# Tuning a nanobody against a TonB C-terminal domain-containing protein

A methionine on one of the target's strands sits against a cluster of aromatic side chains from the starting nanobody (VHH). The target is a TonB C-terminal domain-containing protein from Bacteroidota, possibly just one domain of it. All structures and binding effects here are computed, not measured.

Target: MKTASCLIICMLYLGFVHSYSQTNQQVTIQQEAQFPGGDQALIKYLYENMHWPEDIKGNVIDDQCMISLDVRADSMVENIVFLKKVGYGIDQQISELLKRKKFVPSIQNNIPVKMNIMLTIPIQYRKK

Starting nanobody: EVQLVESGGGLVQAGGSLRLSCVASGINLEGTVMAWYRQPPGNERDWVATIHGSFFIYADSVKGRFTVSRDNAKNTLYLQMNSLEPEDTATYYCWDRPNKIWGQGTLVTVSS

Here is the predicted structure of the unmutated complex.
């Protein structure tokens, strides 16, 4: 009959080894998806390609558009959902312009993966 | 160190309901950006919903059926799933954006 102390120590030791091996395999996102060149490049792209509205109330829009979208592993954008719209036809144009652009996808385990991201886009326009 | 632990998964019949929990440690959930994702068997991970402060946003496939909530006192994120369909069968993960980490996942199986 083996001693109870020896068996307990061995079973606890094996349990610790298994637990240690299991807990060191945490999966994380190494890099989140983004517009190529980052947020400033995104704003420049949108402002350069948008048609600004003619019929705004007052002379100024000073607002923000908040959206979420999926960036696929192949860089394509899908599932654009608006959390906060600006109106004046701006939101639809943003949606179309974003769909035309390839994003940099999120990276997990050194490979591209699909992830949802949120964008906050300042909409600052003064009628001249 | 931040850890996320999901629970509440199981087998449920179509039309049924489940509530998933994500208990966080090492982080205060109040004011953080967190999300629920799901991975159907043999498929890629899909976004389900995001909570950002007081804002909630849902994928079209779950709008009206799923509700995200947060209990700051318990440091826990919830996903209430109603009117479950076989297509909702997946491993569900909570996601913490600032730390870019997943929980281990909890399996939901919806039988017809």
């Amino acid at each position: 009959m083996k001693t109870a102390s020896c068996l307990i120590i061995c079973m606890l030791y094996l349990g610790f080894v298994h637990s240690y091996s299991q807990t060191n395999q945490q999966v994380t996102i190494q890099q989140e998806a983004q517009f190529p060149g980052g947020d400033q490049a995104l704003i420049k792209y949108l402002y350069e390609n948008m048609h600004w509205p003619e019929d705004i109330k007052g002379n100024v829009i000073d607002d923000q558009c908040m959206i979420s979208l999926d960036v696929r592993a192949d860089s394509m954008v899908e599932n654009i959902v608006f959390l906060k719209k600006v109106g004046y036809g701006i939101d639809q144009q943003i949606s179309e312009l974003l769909k035309r652009k390839k994003f940099v996808p999120s990276i997990q385990n050194n490979i591209p993966v699909k992830m949802n991201i949120m964008l906050t886009i300042p909409i600052q326009y003064r009628k001249k | 160190e931040v850890q996320l632990v999901e629970s509440g998964g199981g087998l449920v019949q179509a039309g049924g309901s489940l509530r998933l929990s994500c208990v966080a440690s090492g982080i205060n959930l109040e004011g953080t950006v967190m999300a629920w994702y799901r991975q159907p068997p043999g498929n890629e991970r899909d976004w389900v919903a995001t909570i950002h402060g007081s804002f909630f946003i849902y994928a079209d496939s779950v709008k009206g059926r799923f509700t995200v909530s947060r209990d700051n006192a318990k440091n826990t994120l919830y996903l209430q799933m109603n009117s479950l369909e076989p297509e909702d069968t997946a491993t569900y993960y909570c996601w913490d954006r600032p730390n870019k980490i997943w929980g281990q996942g909890t399996l939901v199986t919806v039988s017809s």

Numbering is sequential along each chain and follows no antibody scheme. The methionine is target M115, contacted by binder Y37, W95 and W102. Binder CDR2 lies against target V81, L83 and M118, while CDR3 meets target I29 and E32. Framework residues E44 and D46 form salt bridges with target K114. Each round mutates the parent sequence, the best design so far.

## Round 1

Mutating I to V at position 57 and R to I at position 97 is predicted to weaken binding greatly. In the parent, CDR2's I57 rests on target V81 and L83, and CDR3's R97 forms a salt bridge with target E32. The variant has no reliable pose, and either the shorter side chain or the lost charge could be responsible. The parent stays.

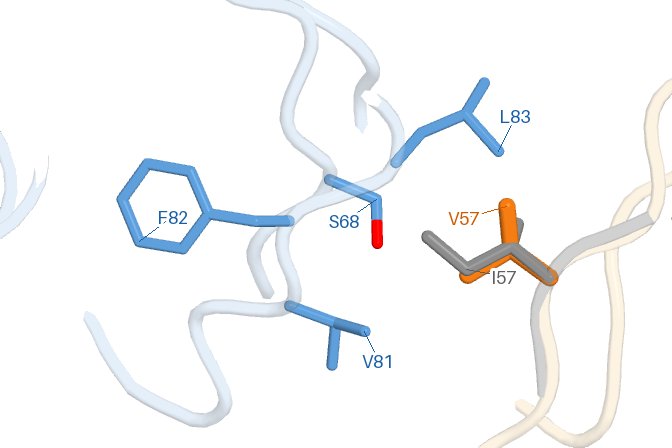
I to V at position 57, overlaid on the parent's pose near target S68, V81, F82 and L83, with the old side chain gray, the new one orange and target residues blue. Only one of the repeated predictions is pictured each time, with dashes for its possible hydrogen bonds; the text follows the consensus of the predictions, so the two can differ.

## Round 2

F to Y at position 55 is computed to be about neutral, and is not kept. Either ring at this CDR2 position lies against target L83, suggesting that the added hydroxyl is tolerated. Elsewhere, binder W102 loses its packing against target I29.

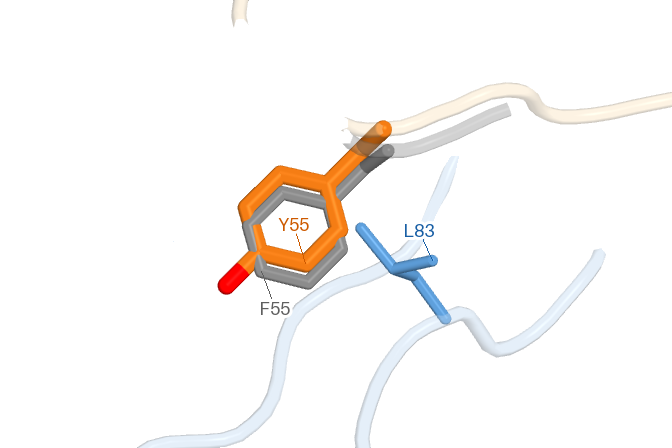
F to Y at position 55, beside target L83.

## Round 3

N to S at position 99 is predicted to strengthen binding. This CDR3 residue only grazes target T28 before and after, but binder F55 gains contact with target M66. The smaller side chain may act indirectly, by changing how the nanobody settles. The variant becomes the parent sequence.

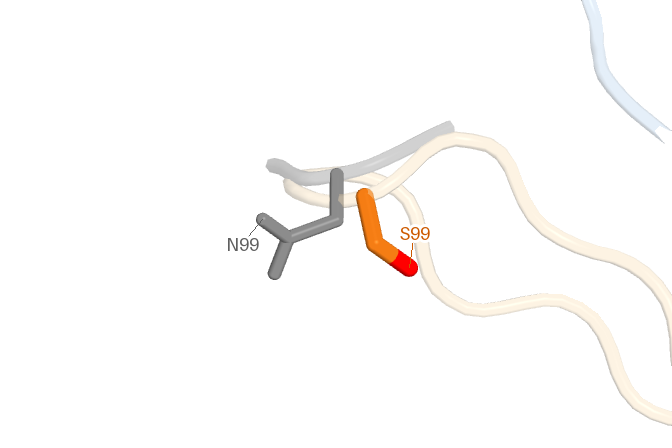
N to S at position 99, with no target residue close enough to draw.

## Round 4

K to Y at position 100 is far inferior by the score, and is discarded. In CDR3, K100 makes a backbone-to-backbone hydrogen bond with target I29 and lies against I29 and E32. Tyrosine meets target Q30 instead, and the pose shifts. Binder W95 loses target I29 and E32, while binder W102 trades packing on I29 for Q108. The bulky ring seems to disturb the backbone pairing.

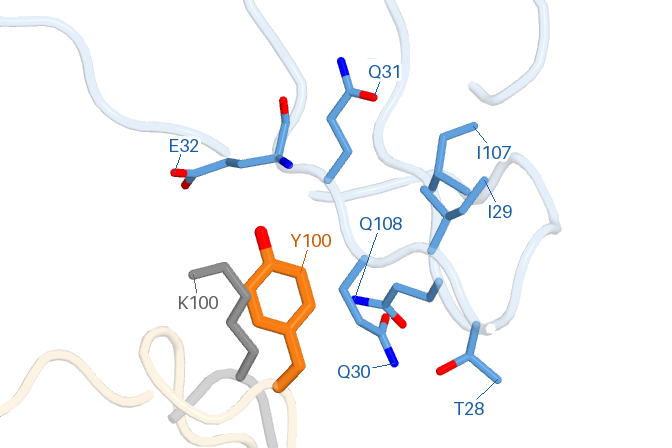
K to Y at position 100, with target T28, I29, Q30, Q31, E32, I107 and Q108.

## Round 5

Together, F to L at position 55 and R to I at position 97 are computed to be highly unfavorable. They remove the ring that covers target M66 and L83 and the charge that pairs with target E32. No dependable pose emerges to separate these effects, and the parent stands.

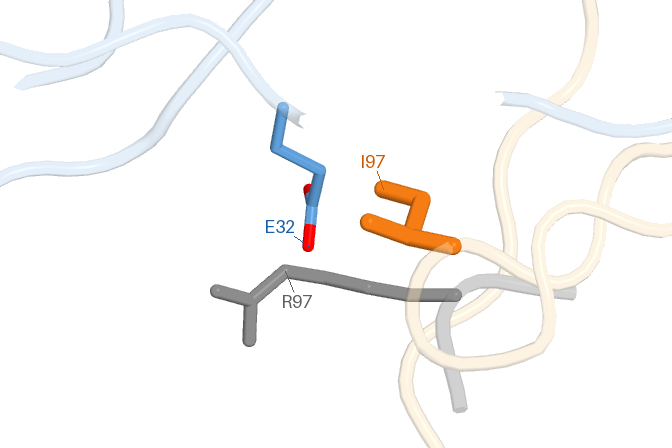
R to I at position 97, overlaid on the parent's pose beside target E32.

## Round 6

Predicted binding weakens sharply with H to M at position 52 and R to H at position 97. The parent's H52, in CDR2, contacts target M118. At 97, histidine is shorter than arginine and mostly neutral, so it is probably a poor partner for target E32. The variant cannot be placed with confidence, and neither mutation is kept.

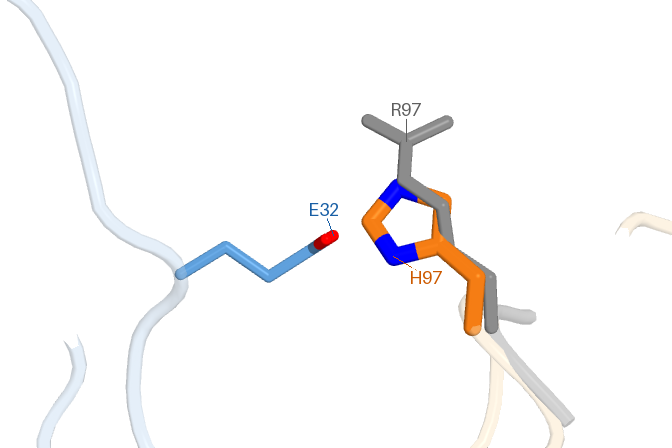
R to H at position 97, overlaid on the parent's pose beside target E32.

## Round 7

W to F at position 95 is inferior by the score, so the parent stays. This CDR3 tryptophan touches target I29, E32 and M115. Phenylalanine keeps I29 and M115 but loses E32, and binder F55 slips off target M66. The smaller ring probably fills this space less well.

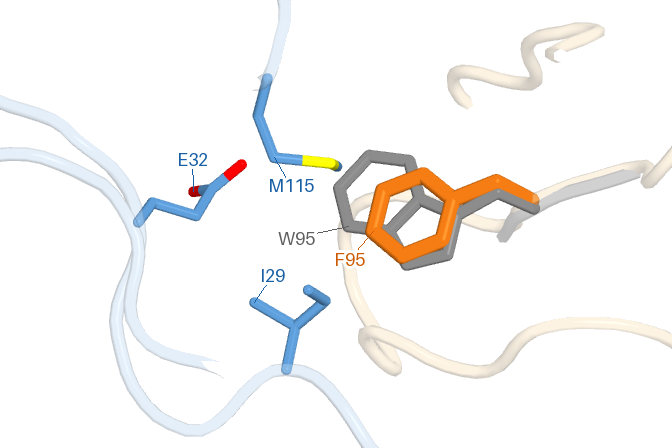
W to F at position 95, with target I29, E32 and M115.

## Round 8

V to L at position 33 with F to Y at position 55 is computed to be favorable. In CDR1, V33 has no persistent target contact, whereas the longer leucine just reaches target M118. Binder H52 loses its own contact with M118, and Y55 keeps the packing against target M66 and L83. These small changes do not clearly explain the gain. Both mutations join S99 in the parent sequence.

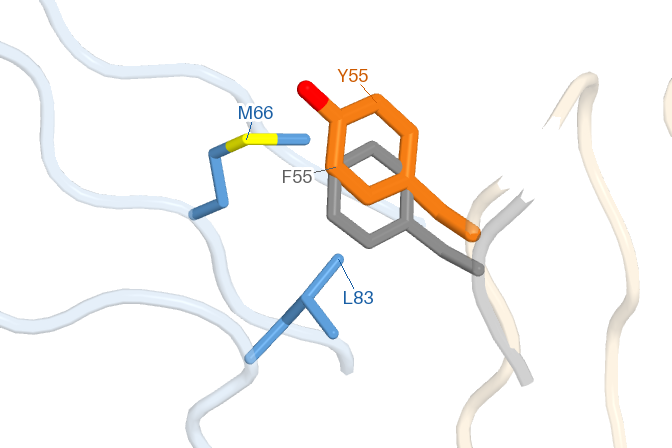
F to Y at position 55, with target M66 and L83.

## Round 9

R to H at position 97 plus K to R at position 100 is predicted to weaken binding severely. Both parent residues contact target E32, and K100 also pairs with the backbone of target I29. Position 100 stays positive, yet no reliable pose results, so that charge alone appears insufficient. The parent is retained.

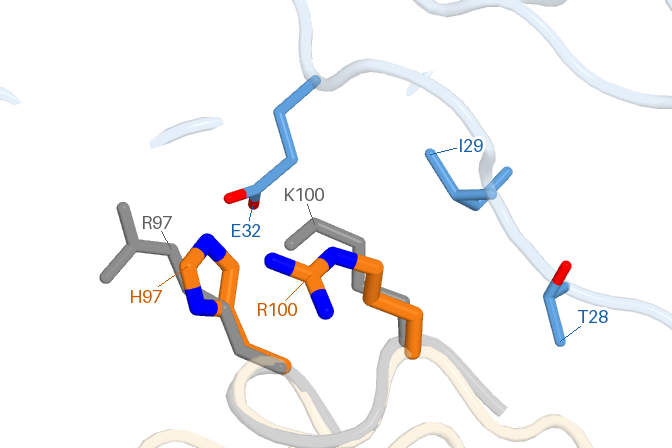
K to R at position 100 and R to H at position 97, overlaid on the parent's pose near target T28, I29 and E32.

## Round 10

With Y to E at position 55 and R to H at position 97, the design is far inferior by the score. An acid replaces the ring facing hydrophobic target M66 and L83, and target E32 loses its arginine partner. Either could be costly, but the pose is too uncertain to tell. Both mutations are dropped.

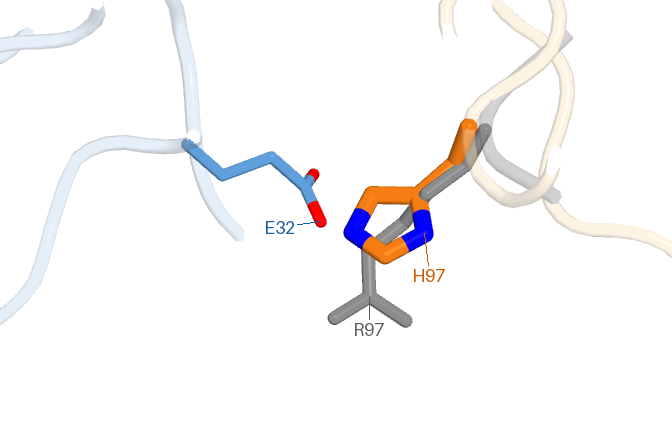
R to H at position 97, laid onto the parent's pose next to target E32.

## Round 11

S to P at position 54 leaves predicted binding essentially unchanged, and is not adopted. Neither residue holds a steady target contact, and CDR2 apparently accepts proline's restricted backbone without benefiting from it.

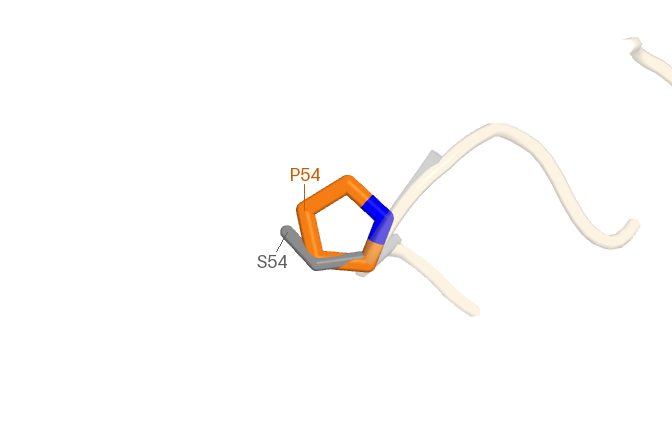
S to P at position 54, with no target residue near enough to show.

## Round 12

T to I at position 50 and I to L at position 57 are computed to be strongly unfavorable together. In CDR2, T50 skims target N116 and M118, while isoleucine presses on N116. At 57, packing against target V81 and L83 fades to glancing contact with them and S68. Binder L33 gains packing on target M118, but binder D46 comes close to target D70. Looser packing at 57 and repulsion between the acids may outweigh the gains. The parent stays.

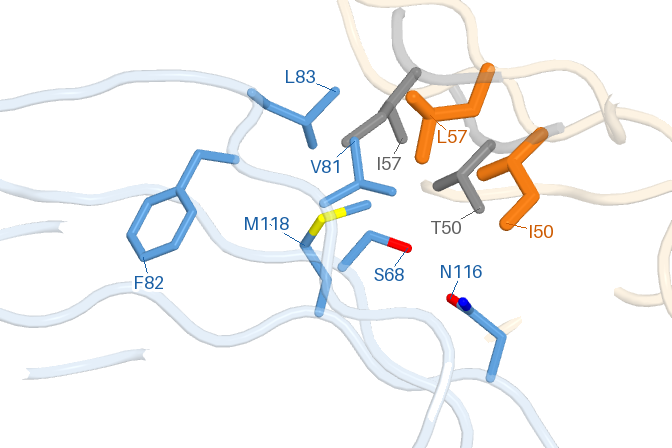
I to L at position 57 and T to I at position 50, with target S68, V81, F82, L83, N116 and M118.

## Round 13

F to I at position 56 is about level with the parent by the score, and is not kept. Both side chains at this CDR2 position only brush target L83, which may be why the ring is dispensable.

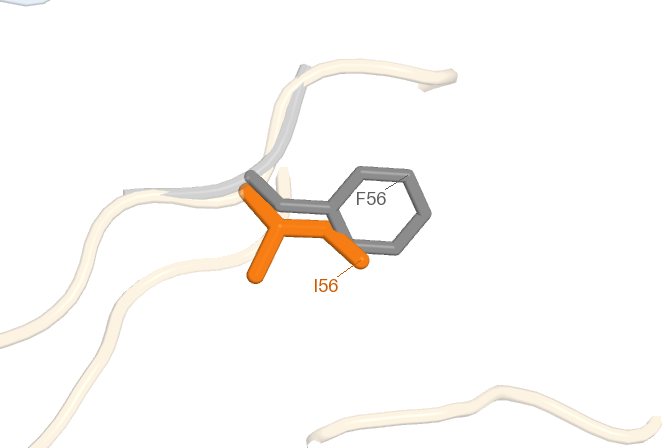
F to I at position 56, with no target residue close enough to draw.

## Round 14

R to I at position 97 is predicted to weaken binding drastically. Isoleucine cannot form arginine's salt bridge with target E32, and no trustworthy pose remains. This mutation alone could therefore account for rounds 1 and 5, leaving the effects of its companions there unknown. The parent keeps R97.

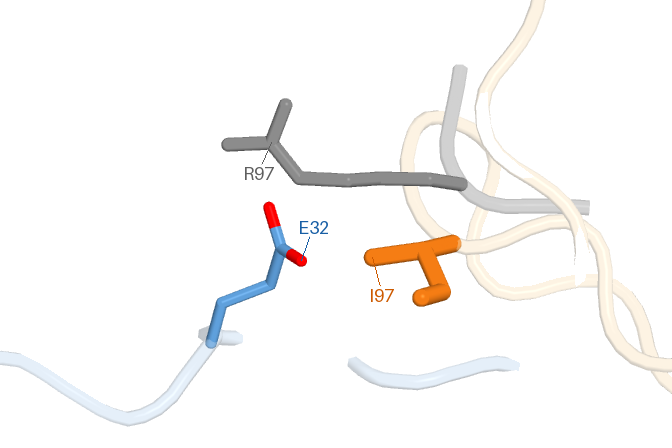
R to I at position 97, laid onto the parent's pose next to target E32.

## Round 15

Y to F at position 55 is computed to make little difference, so Y55 stays. Phenylalanine holds target L83 but loses M66. Because this reversal leaves L33 in place, it points to the leucine as the likelier source of the gain in round 8, in agreement with round 2.

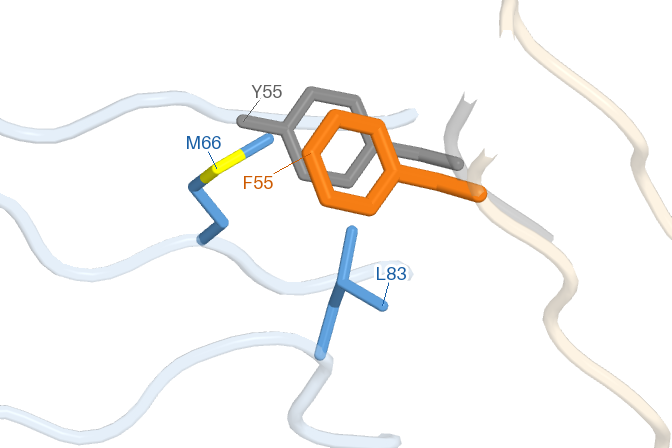
Y to F at position 55, with target M66 and L83.

## Round 16

By the score, W to S at position 95 is far inferior, and it is rejected. Serine gives up the packing against target I29 and M115, and the pose shifts. Binder E44 and D46 lose their salt bridges to target K114, and binder Y55 leaves target M66. New contacts from binder L33, E44 and R45 to target M118, V113 and I29, respectively, do not compensate. With round 7, this suggests that the cost grows as the side chain shrinks.

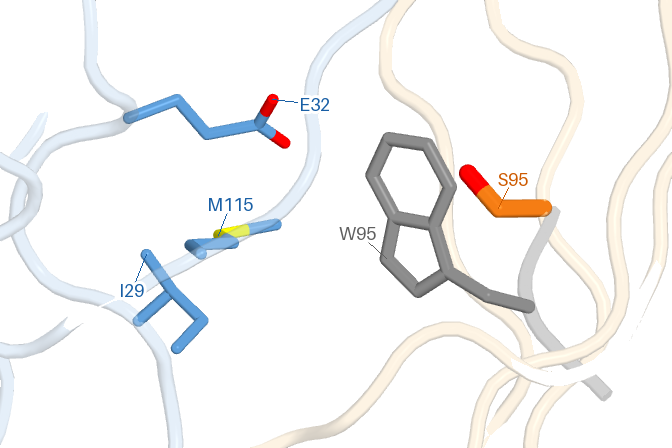
W to S at position 95, with target I29, E32 and M115.

## Round 17

Y to F at position 55 with R to N at position 97 is computed to be very unfavorable, and the parent stands. No reliable pose is found. The ring swap beside target M66 and L83 is neutral alone, so the likely cause is that short, uncharged asparagine cannot replace the salt bridge to target E32.

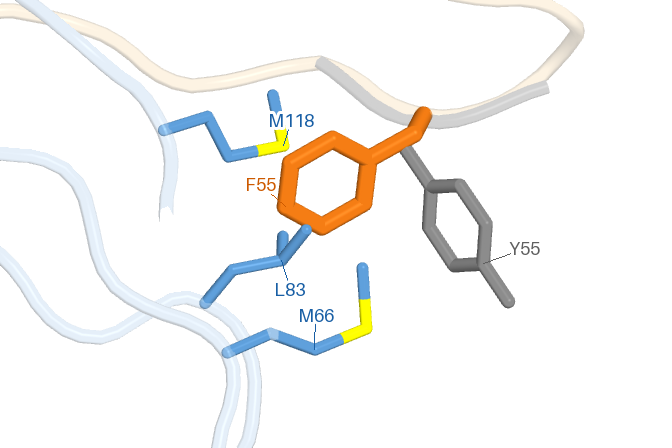
Y to F at position 55, overlaid on the parent's pose near target M66, L83 and M118.

## Round 18

I to H at position 101 is predicted to weaken binding, and is not carried forward. In CDR3, I101 rests against target Q26, whereas histidine only grazes target V27 and T28. The more polar ring probably fits this spot less snugly.

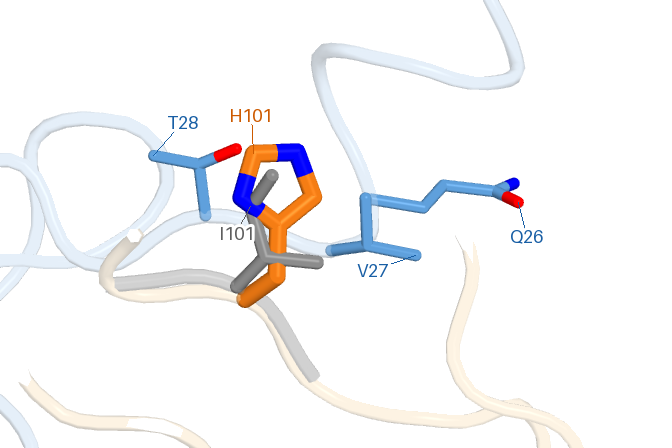
I to H at position 101, with target Q26, V27 and T28.

## The final design and what the target wants

The best design comes from round 8 and is far superior to the start by the score. It carries V to L at position 33, F to Y at position 55 and N to S at position 99.

Final nanobody: EVQLVESGGGLVQAGGSLRLSCVASGINLEGTLMAWYRQPPGNERDWVATIHGSYFIYADSVKGRFTVSRDNAKNTLYLQMNSLEPEDTATYYCWDRPSKIWGQGTLVTVSS

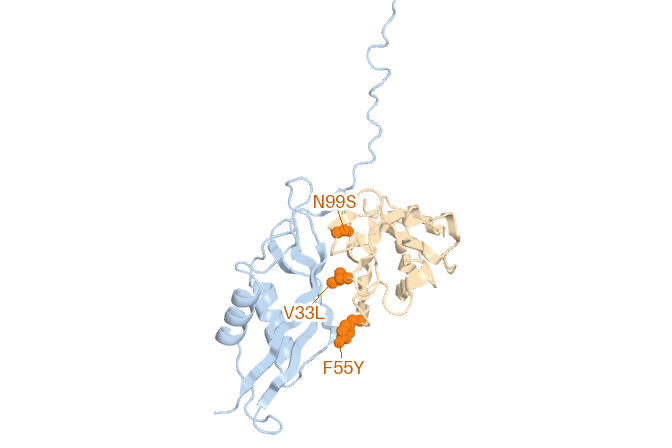
The final complex, with the target pale blue, the binder pale orange and side chains that differ from the start as orange spheres.

The predictions favor a binder with arginine at 97 to pair with target E32, and tryptophan at 95 to cover target I29 and M115. They prefer lysine at 100 and isoleucine at 101, where the backbones of binder K100 and W102 hydrogen-bond to target I29 and V27. Either F or Y at 55 suits target L83, while serine at 99 and probably leucine at 33 help from the edge of the interface.

Binder I57 covers target V81 and L83, though it is never varied alone. Framework Y37, E44, D46, W47 and W102 engage target K114 to N116 and remain untested.

The predictions argue against replacing R97, shrinking W95, placing tyrosine at 100 or histidine at 101, and combining isoleucine at 50 with leucine at 57.